# Recognition of ribosomal protein eL14 by a helical minibinder

The target was eL14, a protein of the large ribosomal subunit of Sulfolobus acidocaldarius. Its site combined strands and loops rich in arginine and lysine with a C-terminal tail bearing proline and isoleucine.

Target sequence: MPAIEIGRICVKTRGREAGKKCVIVDIIDSNFVLVTGPKEINGVKRRRVNILHIEPTDKKVEINKGATDQEVKQAIEQSGLTDFIKEAVKPKIPVI

The starting binder, 88 residues long: HEPDFYEMSVEEILEYLENASMDELAEALFILWESRFYNEYGKEFEKLLKEKIGEKKFNKFEKLGDDYEQGIITAEQFRRKIAELLNQ

Here is the predicted structure of the unmutated complex.
């Protein structure tokens, strides 16, 4: 399973941003991480989130702890992952 | 009793919410916020909720969700504060 670590691309699973992707930029404690989309790429705000409310993907970018949103944007672009970050994960919804 | 939103259509969920008491609505808001489906119902849900409780209370609910996401309040506090908000 992919690790919860700085630079890991994750999917948010709760709230108004559910299904949207984010990058871990800092590990605050055993329960919380700091993430960003960044907002410029996919609208996801830089904020702390509960680790239980994210799921790691197998993709990561190379950044330092505490990277700014511009540094994260540049790392995403250099890795060719802009479209991956922009693509929301949609759960299947019963139609009937 | 609590409805099983994962087994309901969008129309069934919206009809339940339209007819819900404030206590039922408060519980439903927590369940829906915790769901992976929340973003899929956002626009229609937002419209209905604003009609039932008004934009001011809607914005306060959104702030409670932000606080819960960030760990400022616990899940128990989130559920309780939603109910308190809707019954003001």
């Amino acid at each position: 399973m992919p690790a919860i670590e700085i630079g890991r691309i994750c999917v948010k699973t709760r709230g108004r941003e559910a299904g949207k992707k984010c990058v871990i930029v800092d590990i605050i404690d055993s329960n919380f991480v700091l993430v960003t989309g960044p907002k410029e790429i996919n609208g996801v705000k830089r904020r702390r989130v509960n680790i239980l409310h994210i799921e790691p993907t197998d993709k990561k970018v190379e950044i330092n702890k505490g990277a700014t949103d511009q540094e994260v944007k540049q790392a995403i672009e250099q890795s060719g992952l802009t479209d991956f970050i922009k693509e929301a994960v949609k759960p299947k919804i019963p139609v009937i | 009793h609590e409805p099983d939103f994962y087994e309901m259509s969008v129309e069934e969920i919206l009809e339940y919410l339209e007819n819900a008491s404030m206590d039922e609505l408060a519980e439903a808001l927590f369940i829906l916020w915790e769901s992976r489906f929340y973003n899929e119902y956002g626009k229609e849900f937002e419209k209905l909720l604003k009609e039932k409780i008004g934009e001011k209370k809607f914005n306060k609910f959104e702030k409670l969700g932000d606080d819960y996401e960030q760990g400022i309040i616990t899940a128990e506090q989130f559920r309780r504060k939603i109910a308190e908000l809707l019954n003001q």

All structures and effects on binding described here were computed, not measured. Each round edited the template, meaning the best design so far, and was judged against it. Residues belong to the binder unless marked as the target's.

## 1. W33Q and E69D

W33 lay against target R14 and G15, while E69 formed salt bridges with target K12 and R47. With these edits, the binder was predicted to bind more loosely, and the template stood. No reliable pose emerged, so lost aromatic packing and a shorter acidic reach were only possible causes.

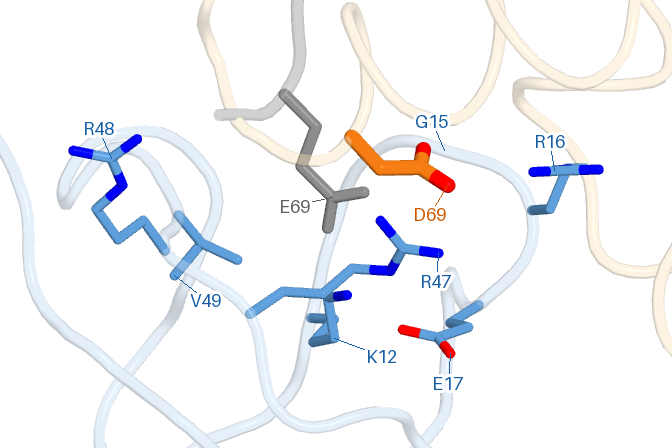
E69D near target K12 and R47, with the old side chain gray, the new one orange and target residues blue. Each close-up shows one of several predicted models, with close polar atoms joined by dashes; the text counts only contacts that most of the models share.

## 2. E34W and E69W

E34 paired with target R14, and E69 with target K12 and R47. With tryptophan at both positions, affinity was expected to decrease, and neither edit was kept. The pose was uncertain, but removing two acids plausibly weakened attraction to this basic site.

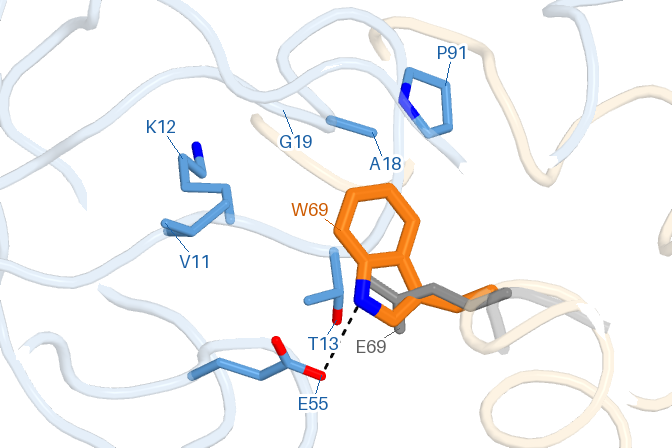
E69W near target K12, T13 and E55, with the old binder laid onto the new pose.

## 3. R36P, N39G and D66E

In helix 3, R36 paired with target E55 but sat near the like-charged target R14, and N39 hydrogen-bonded to the backbone of target A18. In helix 4, D66 paired with target R47. According to the model, the edits greatly increased binding, and all three entered the template.

P36 rested on target P91, G39 made a backbone hydrogen bond with target G15, and E66 reached both target K45 and R47. Less repulsion, a closer backbone approach and a longer acid may each have contributed.

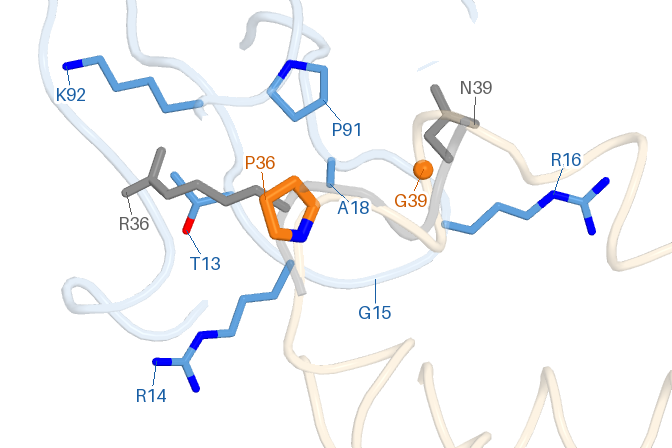
R36P and N39G with target R14, G15, A18 and P91.

## 4. E40Q, G42Q and E46D

Along helix 3, E40 touched target P91, G42 had no steady partner, and E46 paired with target R16. The edits left predicted affinity about the same and were not retained. Q40 touched more of the target's tail, Q42 hydrogen-bonded to target R16, and D46 kept the salt bridge. The added contacts brought no evident benefit.

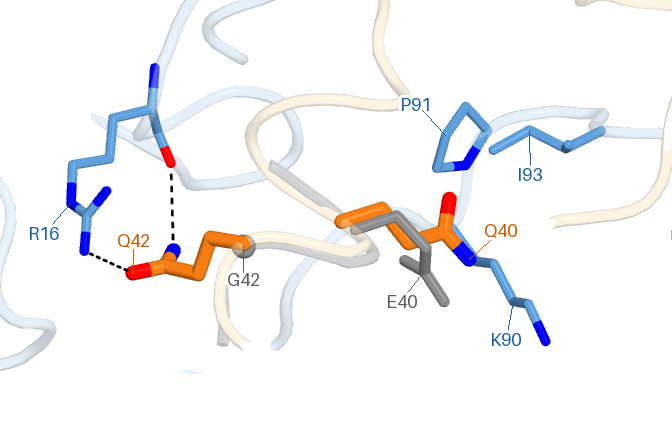
E40Q and G42Q with target R16, K90, P91 and I93.

## 5. P36Q, F58E and E69W

P36 rested on target P91, F58 grazed target R16, and E69 paired with target K12. This variant was predicted to bind far more loosely and was dropped. It could not be placed with confidence, though losing the proline's packing or the salt bridge may have mattered.

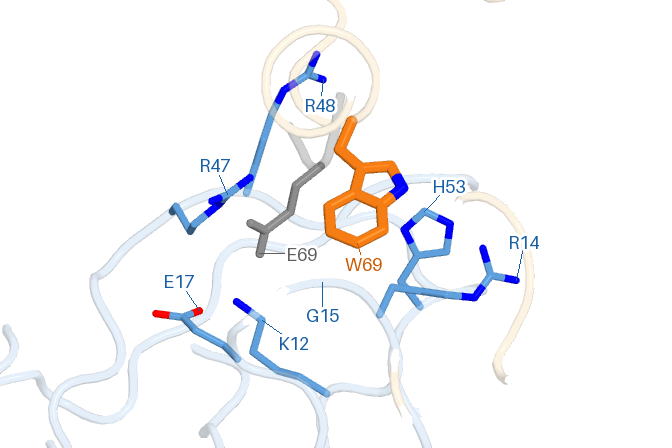
E69W with target K12, E17 and R47.

## 6. S35T, K47E and E69D

Loop residue S35 brushed target T13, R14 and A18, K47 had no steady contact, and E69 paired with target K12. After these edits, expected affinity fell sharply, so the template stood. T35 and E47 made little or no contact, while D69 lost the salt bridge. Aspartate, one methylene shorter, probably could not reach, although that edit was not tested alone.

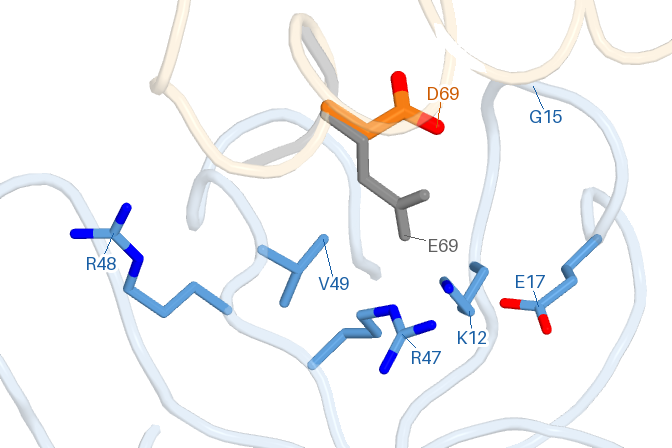
E69D with target K12, G15 and V49.

## 7. G39Y and F58Y

G39 bonded to target G15 through its backbone, and F58 lightly touched target R16. In the model, the tyrosines greatly decreased binding, and both were discarded. No dependable pose resulted, but a large ring at position 39 may have prevented the close approach that glycine allowed.

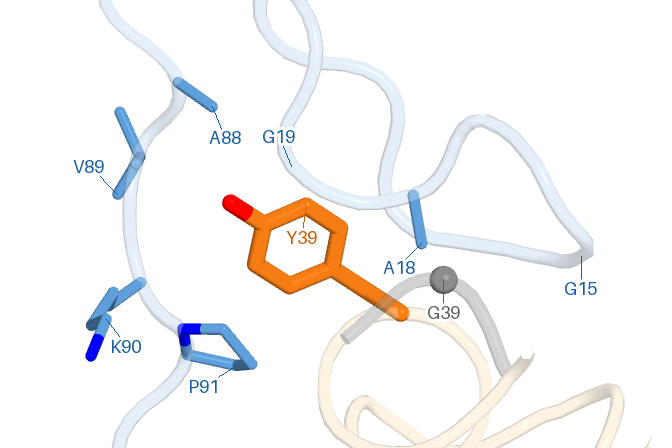
G39Y with target G15, A18 and P91.

## 8. D4N, E7K and E62V

Loop residues D4 and E7 had no steady partners, while E62 in helix 4 formed a salt bridge with target R16. The edits slightly increased predicted affinity and were carried forward. V62 packed against target R16, although the G39 backbone bond was absent from this model. Valine may have suited the arginine's aliphatic stem, but its share of the gain was not isolated.

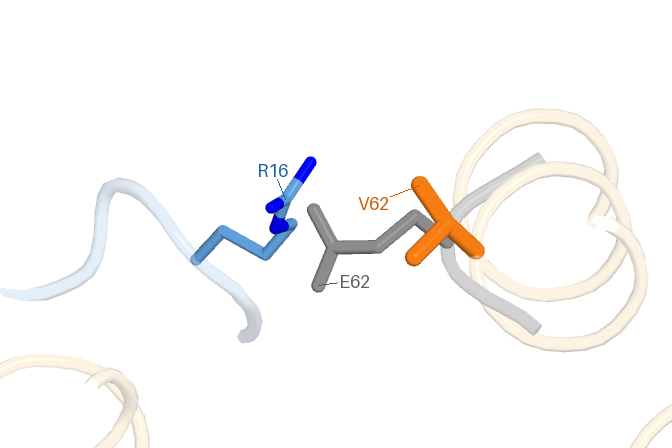
E62V beside target R16.

## 9. E18K and F37L

E18 in helix 1 made no lasting contact, and F37 in helix 3 lay against target I93. The edited binder was predicted to bind slightly more tightly and became the template. Neither new residue steadily touched the target, so the contacts did not explain the gain.

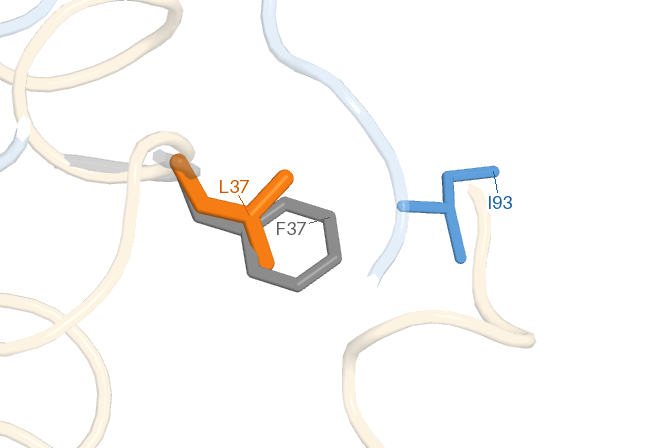
F37L with target I93.

## 10. N4F, P36A and Y68S

N4 grazed target I96, P36 met target P91, and Y68 in helix 4 leaned on target H53. With these replacements, affinity was expected to drop steeply, and none was kept. A36 still touched target P91 and added a backbone bond to target T13, whereas F4 and S68 had no steady partners. Loss of the tyrosine's packing was a plausible cause.

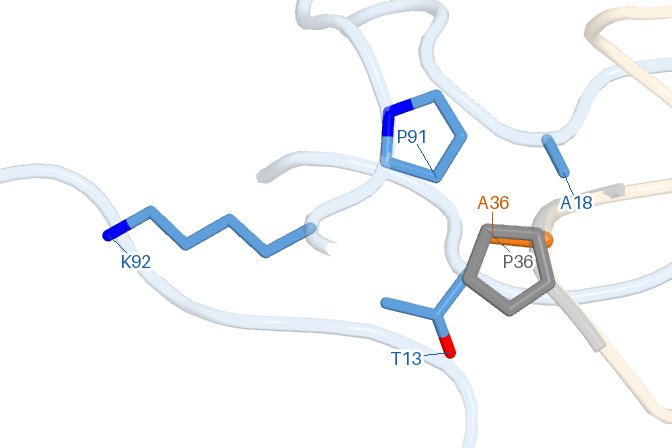
P36A with target T13 and P91.

## 11. D23E, K43D and E51K

D23 in helix 2 and K43 and E51 in helix 3 all lacked steady target contacts. According to the model, binding was essentially unaffected, and the template remained. The new residues also found no partners, which probably explained why even charge reversals were tolerated.

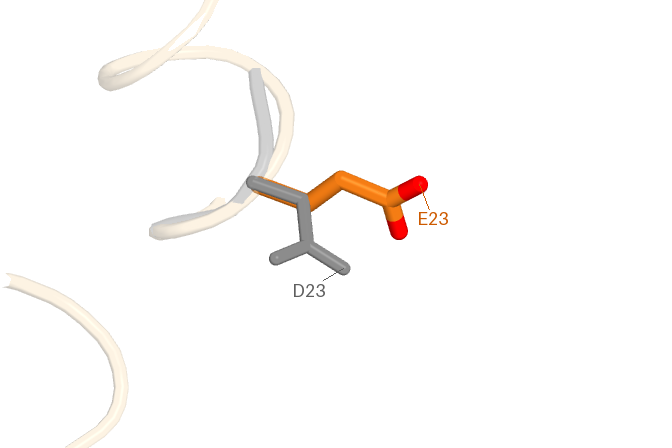
D23E, with no target residue close enough to draw.

## 12. S35Y, F58A and E66W

S35 brushed target T13 and R14, F58 grazed target R16, and E66 paired with target R47. Together the edits decreased computed affinity and were set aside. W66 spread over target R16, E17 and R47, while Y35 and A58 made little or no contact. The new packing may not have repaid the lost salt bridge and the loss of Y6's contacts with the target's tail.

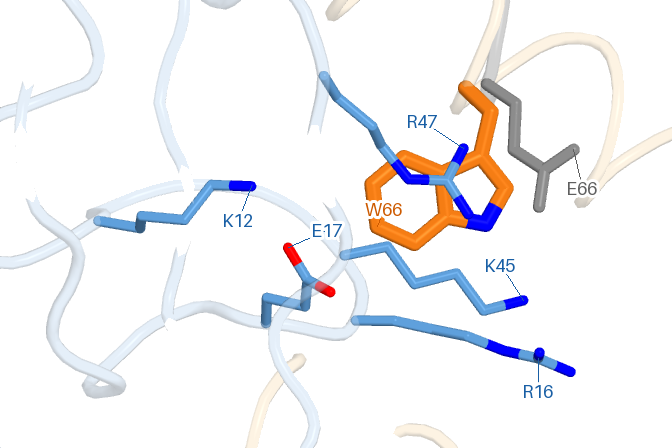
E66W with target R16, E17 and R47.

## 13. E34W, E46Q and V62E

E34 held target R14, while E46 paired with target R16 and V62 packed against it. This binder was predicted to bind much more loosely and was not adopted. W34 preserved its position's contacts and E62 gained a salt bridge to target R16, but Q46 only grazed that arginine and E66 released target R47. The new ion pair apparently could not offset those lost.

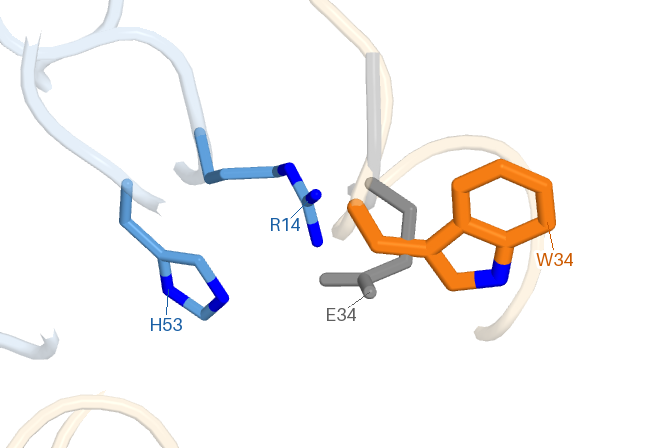
E34W with target R14 and H53.

## 14. E46W, V62W and G71F

E46 and V62 both engaged target R16, and loop residue G71 skimmed target F32. With aromatic rings at all three positions, expected affinity fell sharply, leaving the template in place. The pose was unreliable, so crowding and lost charge pairing around target R16 remained conjectures.

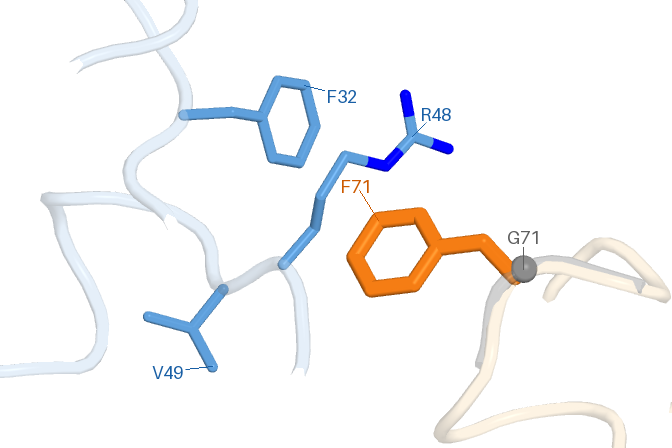
G71F with target F32, R48 and V49, the old binder laid onto the new pose.

## 15. E34Q and Q70Y

E34 contacted target R14, and Q70 in helix 4 lay along target R47 and R48. The model indicated a large decrease in binding, and the edits were dropped. Both new residues made hydrogen bonds, but E66 and E69 lost their salt bridges to target R47 and K12. The tyrosine may have displaced these neighbouring acids, though the charge lost at position 34 could also have counted.

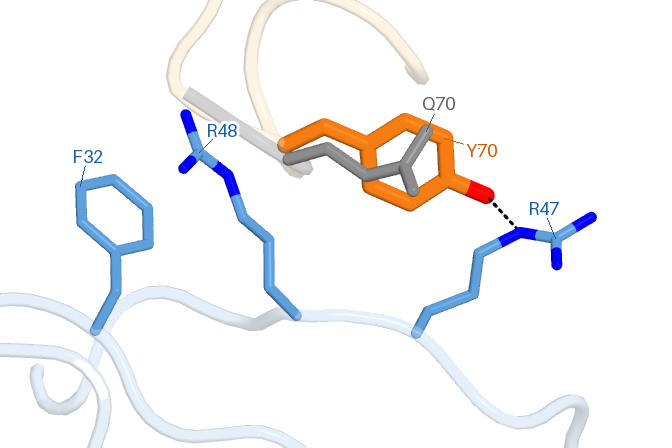
Q70Y with target F32, R47 and R48.

## 16. E2P and E40A

E2, near the N-terminus, had no steady partner, and E40 touched target P91. The edits scarcely altered predicted affinity and were not carried forward. P2 made no lasting contact and A40 still touched target P91, suggesting that this contact needed no carboxylate.

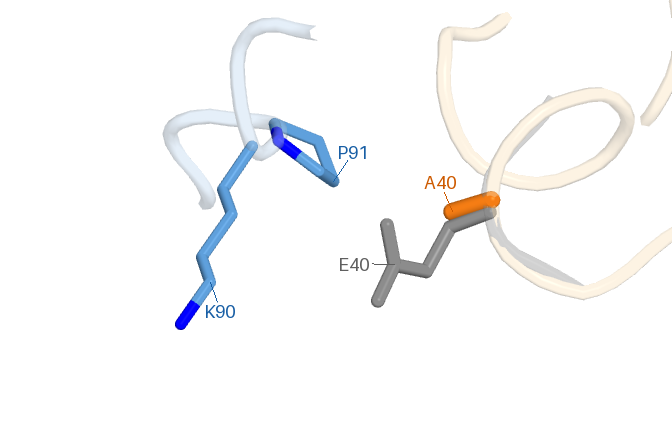
E40A with target K90 and P91.

## 17. N59E and T74S

Neither N59 in helix 4 nor loop residue T74 steadily contacted the target. The variant was predicted to bind about as tightly as the template, which was retained. Both replacements likewise stayed clear of the target, the likely reason they mattered little.

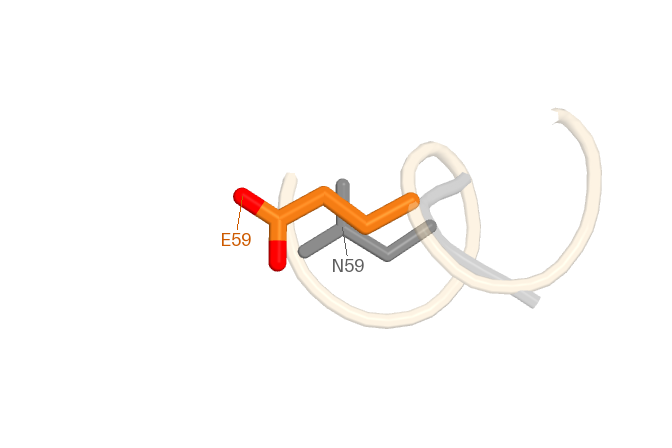
N59E, with no target residue near enough to show.

## What the predictions favored

The best design was the template from round 9, carrying D4N, E7K, E18K, R36P, F37L, N39G, E62V and D66E. Its interface was modelled with confidence, and its predicted binding was far stronger than that of the start.

Final sequence: HEPNFYKMSVEEILEYLKNASMDELAEALFILWESPLYGEYGKEFEKLLKEKIGEKKFNKFVKLGEDYEQGIITAEQFRRKIAELLNQ

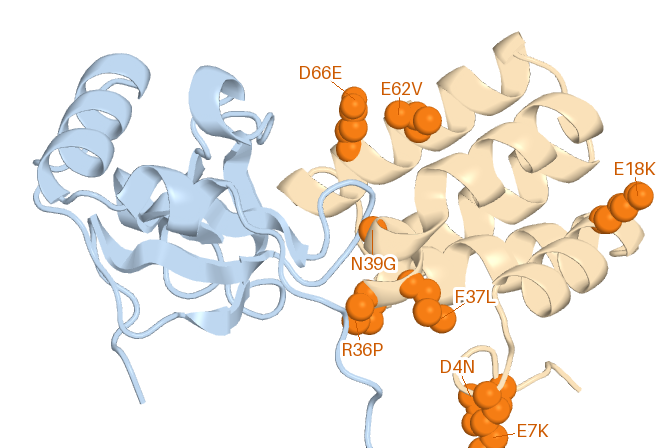
The final complex, with the target pale blue, the binder pale orange and side chains that differ from the start as orange spheres.

The predictions favored acids placed to reach the target's basic side chains: glutamate at 66 for target R47, glutamate at 69 for target K12, and an acid at 46 for target R16. Placement seemed to matter more than net charge, since valine served at 62 and charge reversals without target contacts were tolerated.

Around these ion pairs, the favored design set aromatic W33 and Y38 against target G15 and R16, Y68 against target H53, and Y6 against target I93 and P94. E34 held target R14, and Q70 lay along target R47 and R48. Helix 3 fared best with compact residues, proline at 36 and glycine at 39, while position 40 was permissive.

Changes to avoid were shortening E69, removing the ring of Y68, placing a positive charge at 36, and introducing bulky aromatics at 34, 39, 46, 62, 66, 69 or 70. Because edits always came in groups, each preference remained an inference from their combined predicted effects.